# Side-chain swaps in a minibinder against a Rhodospirillales protein

The target was the putative thiol–disulfide interchange redox-active center transmembrane protein from Rhodospirillales.

Target sequence: MTAGGSTIDFQRLRGRVVLINFWATWCVPCVYEMPLLDRLQAKLKGTKATILPIAVDDGGKSNVEAFYKQHDLTHLAVIVDPDQQVGYFDANNPGGGIFPLYALPITYAIDPNGLIVGYIPGAAPWDSPSAMTLISYLKSH

Starting minibinder: MKLFIVAEFFDEGGLKEKREEIVPFTLDNFEETVKYYSKKYKKEFEKLKKENGKDFYILKIFIKN

The predicted pose of the binder on its target:
Amino acid sequence: MTAGGSTIDFQRLRGRVVLINFWATWCVPCVYEMPLLDRLQAKLKGTKATILPIAVDDGGKSNVEAFYKQHDLTHLAVIVDPDQQVGYFDANNPGGGIFPLYALPITYAIDPNGLIVGYIPGAAPWDSPSAMTLISYLKSH
Amino acid sequence: MKLFIVAEFFDEGGLKEKREEIVPFTLDNFEETVKYYSKKYKKEFEKLKKENGKDFYILKIFIKN
Repeated sequence: MTAGGSTIDFQRLRGRVVLINFWATWCVPCVYEMPLLDRLQAKLKGTKATILPIAVDDGGKSNVEAFYKQHDLTHLAVIVDPDQQVGYFDANNPGGGIFPLYALPITYAIDPNGLIVGYIPGAAPWDSPSAMTLISYLKSH
Repeated sequence: MKLFIVAEFFDEGGLKEKREEIVPFTLDNFEETVKYYSKKYKKEFEKLKKENGKDFYILKIFIKN
């Protein structure tokens, strides 16, 4: 059993570029970029890169699943972290989280060795050619 | 105590600009300092996006020493 009904196994993600995207259904710029991320995930099928979109909504997984159905998101996994087991907002009350959430959306970039390269605050043009170039850069860092 | 701040800016041709700075902070103002520089580089990115066609940036802020 995992927090929010999903399990993230970072050991199995070694050898891959991982984009850990923190978002919420009530976050307007997050909603705008979710379809872009879904298209990027489709392009990444069969590659050594993947997106982990972690919803921070207080509600259960079903609320996020309804959002996916409403917005026709078919490639991204449904992952929730309502109890701050992965990300946290307040450094004085982080719960079990390891990724500080300075903004929403925020995307942490993880290289194939499992190292945090950095983060991308705010919405981004994830379905553009620049996204693939960024991923190629992360593969060598 | 010092923060090491790196901002890397990208277009479809790859990494095009890198900015580095080291800034002082105290334990009392650590979170505020991180938020300040995160906001600073977000503003810088919006400018580069409009004027220079950058699409992405990666920000890294960590403690030195």

All structures here were predicted, and every effect on binding came from a computed interface score rather than a measurement.

## Round 1: E46K

Glu46, on the binder's helix, had no lasting contact with the target. Reversing its charge left the modelled interface essentially unchanged. The lysine found no partner either, and the starting design remained the reference.

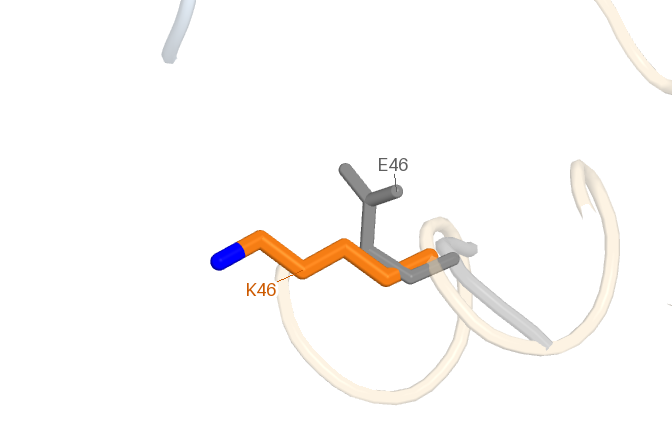
E46K, with the old side chain gray and the new one orange; target residues, blue in other close-ups, are too distant to appear. Throughout, dashed lines are the polar contacts of just the one model drawn; the discussion ignores those that don't recur across predictions.

## Round 2: F56K/L59F

Both swaps fell on the binder's third strand. Phe56 nestled among target Ala124, Pro125, Trp126, Ser130, Ala131 and Leu134, while Leu59 lay against target Tyr119 and shared a backbone hydrogen bond with it. The pair was computed to be highly unfavorable and was dropped. The binder could no longer be placed reliably. Putting a charge into a largely nonpolar pocket was the likeliest cause, though the extra bulk at 59 may have contributed.

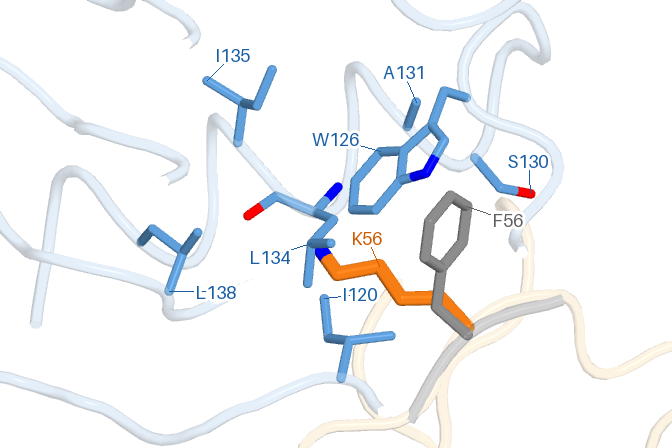
F56K, overlaid on the earlier pose, with target Ile120, Trp126, Ser130, Ala131 and Leu134.

## Round 3: E31F

Glu31, on the binder's helix, sat close to the like charge of target Asp90. With phenylalanine there, the modelled interface improved greatly, and this became the reference. The ring lay against target Tyr88, Ala91, Pro100 and Tyr102. Binder Lys35 now reached Tyr102 as well, and new hydrogen bonds joined binder Ser38 to target Tyr119 and binder Tyr57 to the backbone of target Pro121. The swap probably both relieved a repulsion and covered an aromatic patch, seating the helix more firmly.

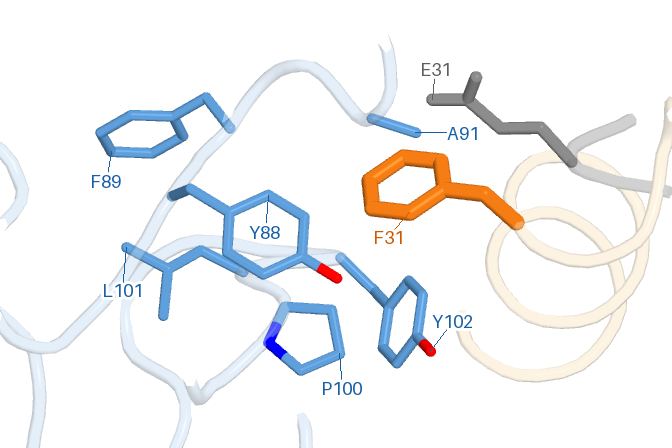
E31F among target Tyr88, Phe89, Ala91, Pro100, Leu101 and Tyr102.

## Round 4: E12M/V34W

Binder loop residue Glu12 touched target Pro129 and made backbone hydrogen bonds to Ser130 and Thr133; Val34, on the helix, touched target Tyr102. The variant was inferior by the score and was set aside. Met12 kept the Pro129 and Thr133 contacts but lost the bond to Ser130. Trp34 spread over target Pro100, Tyr102 and Tyr119, hydrogen-bonding to the last. A looser loop or a crowded helix may have outweighed those added contacts.

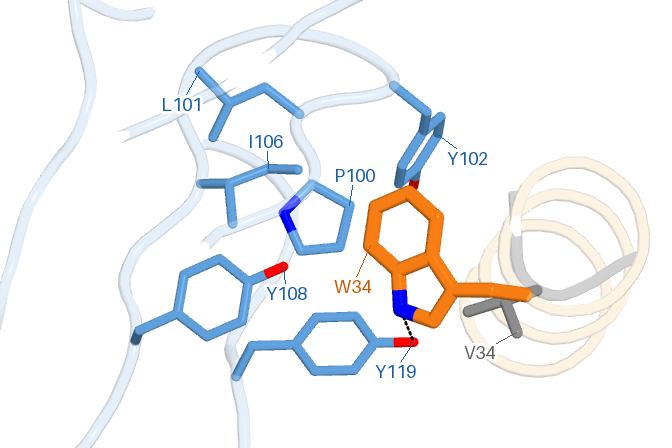
V34W beside target Pro100, Tyr102, Tyr108 and Tyr119.

## Round 5: S38F/F56Y

Ser38, on the binder's helix, hydrogen-bonded to target Tyr119 and touched Pro121, while binder Phe56 filled the pocket by target Trp126 and Leu134. The modelled interface deteriorated sharply, so the reference stood. No dependable binding arrangement emerged. A ring at 38 may have been too large for the gap, or the new hydroxyl at 56 costly to bury.

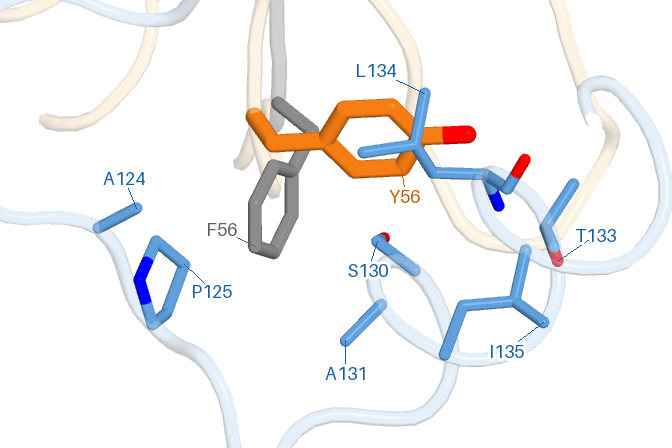
F56Y, superimposed on the earlier pose, with target Ala124, Pro125, Ser130, Ala131 and Leu134.

## Round 6: K60F

Lys60, on the binder's third strand, ran along target Val117 and Tyr137 and hydrogen-bonded to the tyrosine. The phenylalanine variant was expected to be a much weaker binder and was discarded. Its position on the target became uncertain. This site probably suited a flexible chain with a polar tip better than a rigid, nonpolar ring.

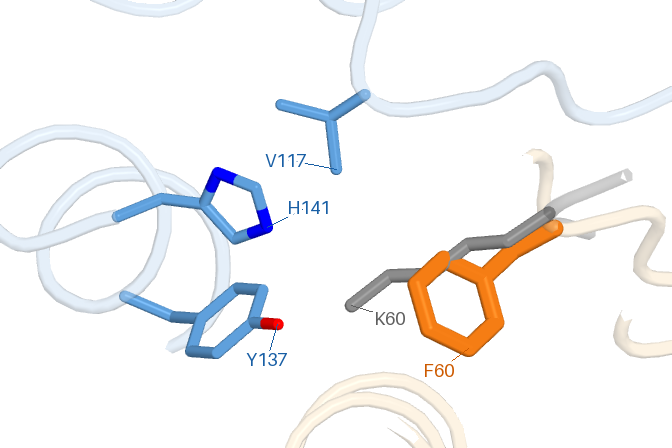
K60F near target Val117, Tyr137 and His141.

## Round 7: S38T

This swap added a methyl group to binder Ser38, the helix residue in contact with target Tyr119 and Pro121. It was computed to be favorable and was carried forward. Thr38 preserved the hydrogen bond to Tyr119 while fitting against target Tyr102, Tyr119 and Pro121, and binder Asp55 picked up contact with target Pro125. Threonine seemed to fill a small gap without giving up the hydroxyl.

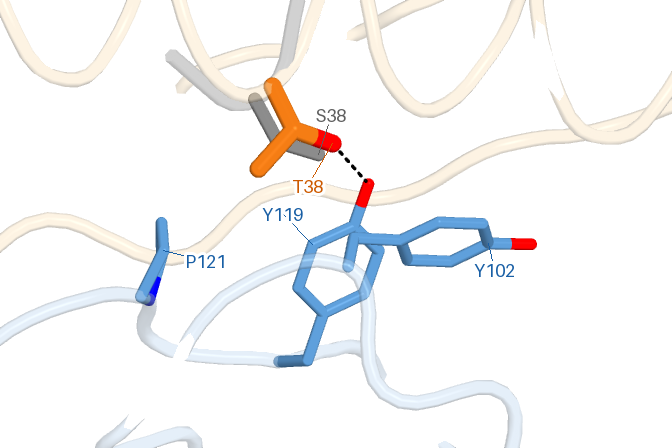
S38T with target Tyr102, Tyr119 and Pro121.

## Round 8: Y57L/I58V

On the binder's third strand, Tyr57 leaned on target Pro121 and hydrogen-bonded to its backbone, and Ile58 covered target Gly118, Tyr119 and Ile120. The double swap was superior by the score and became the reference. Leu57 still touched Pro121, now joined by binder Lys42, and Val58 retained Gly118 and Ile120. The hydrogen bond from position 57 vanished, as did that between binder Lys60 and target Tyr137, so the contacts did not readily explain the gain.

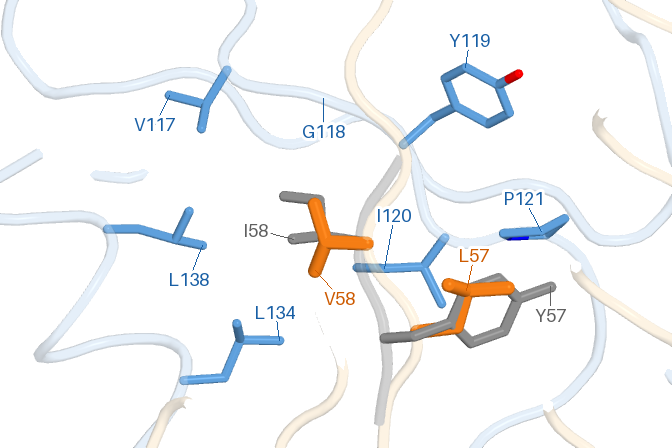
Y57L/I58V alongside target Val117 through Pro121, Leu134 and Leu138.

## Round 9: E8D/K35L

Glu8, on the binder's first strand, only grazed target Tyr137, and Lys35, on its helix, rested on target Tyr102. The variant came out far inferior by the score and was not kept. The prediction failed to settle on a trustworthy complex. Such modest contacts hardly explained so large a loss, although aspartate generally suits strands poorly, and branched leucine may not have fitted where lysine did.

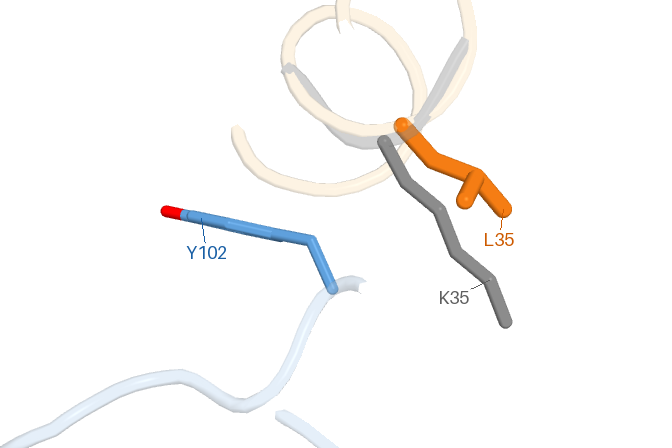
K35L, laid onto the earlier pose, next to target Tyr102.

## Round 10: K42M/V58L

Binder Lys42 reached from the helix to target Pro121, and Val58 from the third strand to target Gly118 and Ile120. The modelled interface improved, and both swaps entered the reference. Met42 contacted target Ala103 as well as Pro121. Leu58 spanned target Gly118, Tyr119, Ile120 and Tyr137, and binder Lys60 recovered its hydrogen bond to Tyr137. Broader nonpolar packing was a plausible reason, though neither swap could be credited alone.

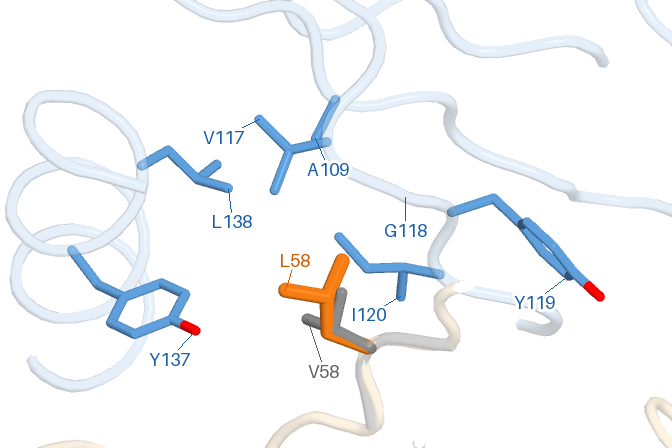
V58L amid target Val117 through Ile120, Tyr137 and Leu138.

## Round 11: R19I

Arg19, on the binder's second strand, did not consistently engage the target. Its replacement was computed to be neutral, and the reference was retained. Ile19 also stayed clear of the interface, so its hydrophobic surface presumably had nothing on the target to cover.

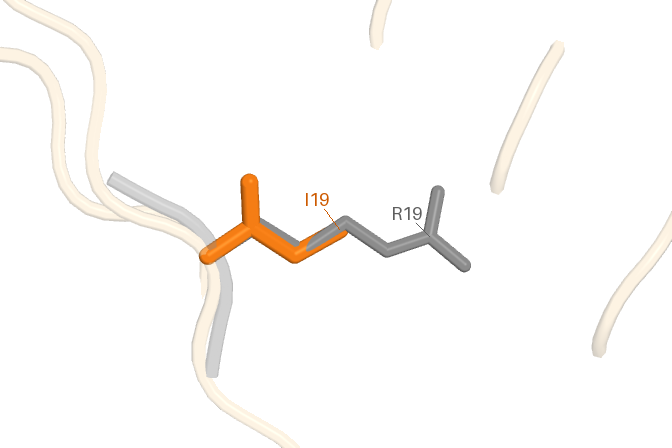
R19I, with no target residue near enough to draw.

## Round 12: K2F/R19I

The same second-strand swap was combined with one at Lys2, on the binder's first strand; neither original residue had a regular target partner. By the score, the variant was about level with the reference, which stayed in place. Phe2 and Ile19 formed no persistent target contacts either, probably explaining the indifference.

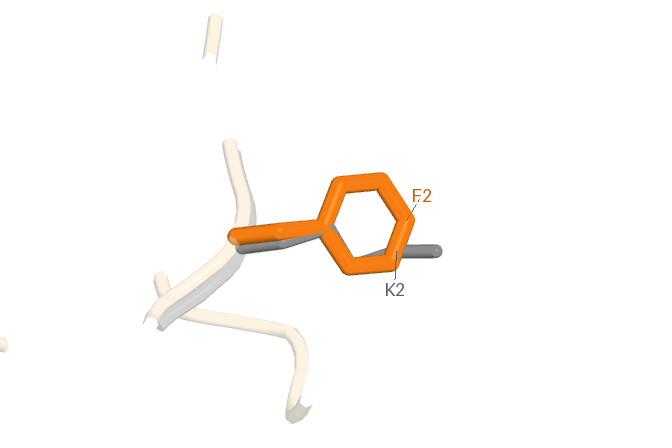
K2F, with no target residue within drawing range.

## Round 13: D55E/L59I

On the binder's third strand, Asp55 touched target Pro125 and hydrogen-bonded to Ser130, while Leu59 met target Tyr119 and Pro121 and paired with the Tyr119 backbone. Predicted binding was about the same, and the swaps were not adopted. Both new residues reproduced the old contacts; binder Lys60 gained packing against target Tyr137, while binder Ile61 lost touch with Tyr119. These conservative changes apparently preserved what mattered, including a backbone bond that needed no particular side chain.

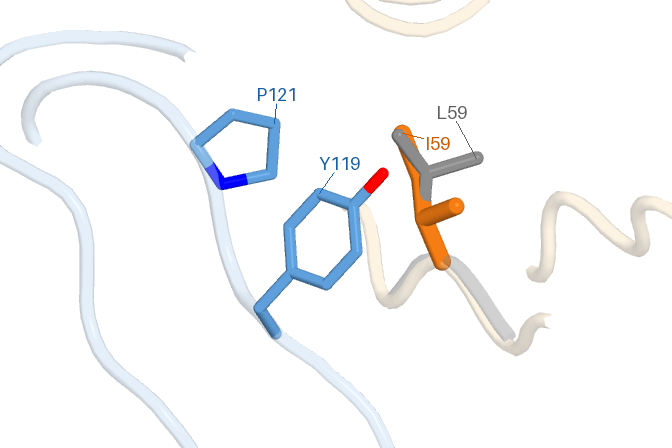
L59I against target Tyr119 and Pro121.

## Round 14: F10L/E12F

Phe10, on the binder's first strand, lay across target Leu134 and Tyr137. In the following loop, Glu12 touched target Pro129 and made backbone bonds to Ser130 and Thr133. The result was expected to be a weaker binder and was passed over. Leu10 reached only Tyr137, and Phe12 kept the backbone bonds but left Pro129. Binder Leu58 also lost target Ile120, and binder Lys60 its bond to Tyr137. Thinner coverage of the target's helix probably accounted for the decline.

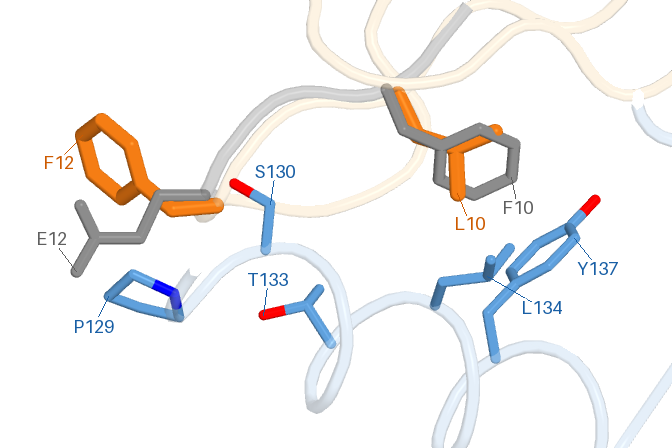
F10L/E12F with target Pro129, Ser130, Thr133, Leu134 and Tyr137.

## Round 15: F56A/K60R

Binder Phe56 occupied the pocket around target Trp126, and Lys60, further along the strand, touched target Val117 and hydrogen-bonded to Tyr137. The combination was computed to be unfavorable, leaving the reference unchanged. Ala56 made no sustained contact, and binder Glu12 and Asp55 lost their packing against target Pro129 and Ser130, respectively. Arg60 kept Val117 and bonded to target His141 instead. The emptied pocket seemed the likelier cause, although the arginine was not tested alone.

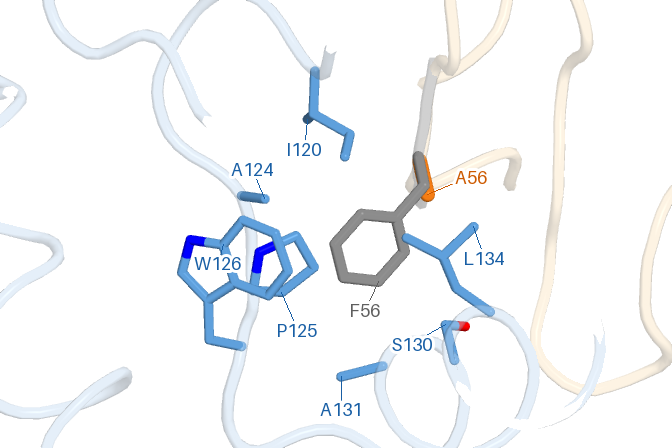
F56A surrounded by target Ile120, Ala124, Pro125, Trp126, Ser130, Ala131 and Leu134.

## Round 16: F10V/G14A

Binder Phe10 covered target Leu134 and Tyr137, while Gly14, in the binder's loop, just brushed target Thr133. The modelled interface deteriorated, and the reference held. Val10 only skimmed target Ser130, Thr133 and Leu134, and Ala14 remained as marginal as the glycine. As with leucine earlier, a smaller residue at 10 probably could not match the ring's reach, though losing glycine might also have strained the loop.

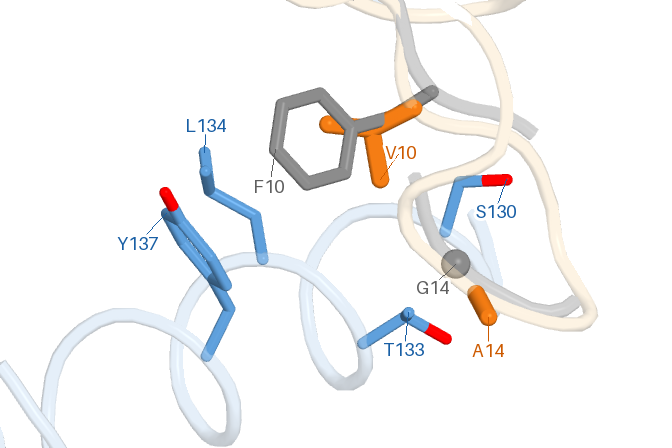
F10V/G14A near target Ser130, Thr133, Leu134 and Tyr137.

## The final design and what the target wants

The best design carried E31F/S38T/K42M/Y57L/I58L relative to the start. It was far superior by the score, and its interface was predicted with confidence.

Final sequence: MKLFIVAEFFDEGGLKEKREEIVPFTLDNFFETVKYYTKKYMKEFEKLKKENGKDFLLLKIFIKN

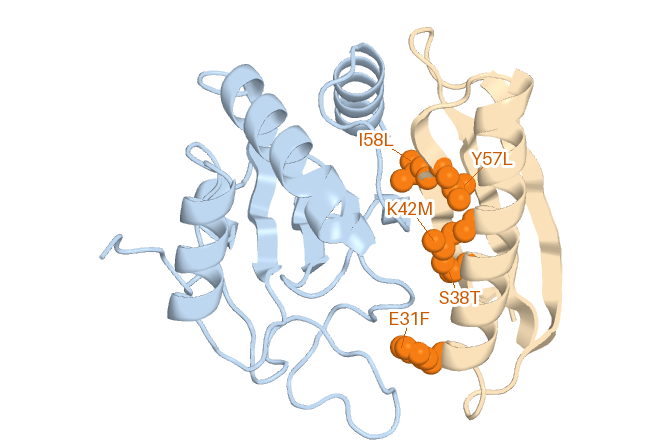
The whole final complex, with the target pale blue, the binder pale orange and side chains that differ from the start as orange spheres.

The predictions favored a binder strand paired through residue 59, leucine or isoleucine, with the backbone of target Tyr119. Along that strand they favored phenylalanine at 56 in the pocket by target Trp126, leucines at 57 and 58, either acidic residue at 55 to hydrogen-bond with target Ser130, and a flexible, polar-tipped lysine at 60.

On the binder's helix, the clearest computed gain came from phenylalanine at 31, against target Tyr88 and Tyr102. Threonine at 38 combined packing with a hydrogen bond, methionine at 42 covered target Ala103 and Pro121, and Val34 and Lys35 stayed against Tyr102. Binder Phe10 and the Glu12 loop held the target's helix from Pro129 to Tyr137.

The predictions argued against an acid near target Asp90 and a phenylalanine at binder position 60. Less directly, through paired swaps, they disfavored replacing binder Phe56, shrinking Phe10, putting large rings at 34 or 38, and combining Asp8 with Leu35. Swaps at 2, 19 and 46, away from the target, offered no predicted benefit.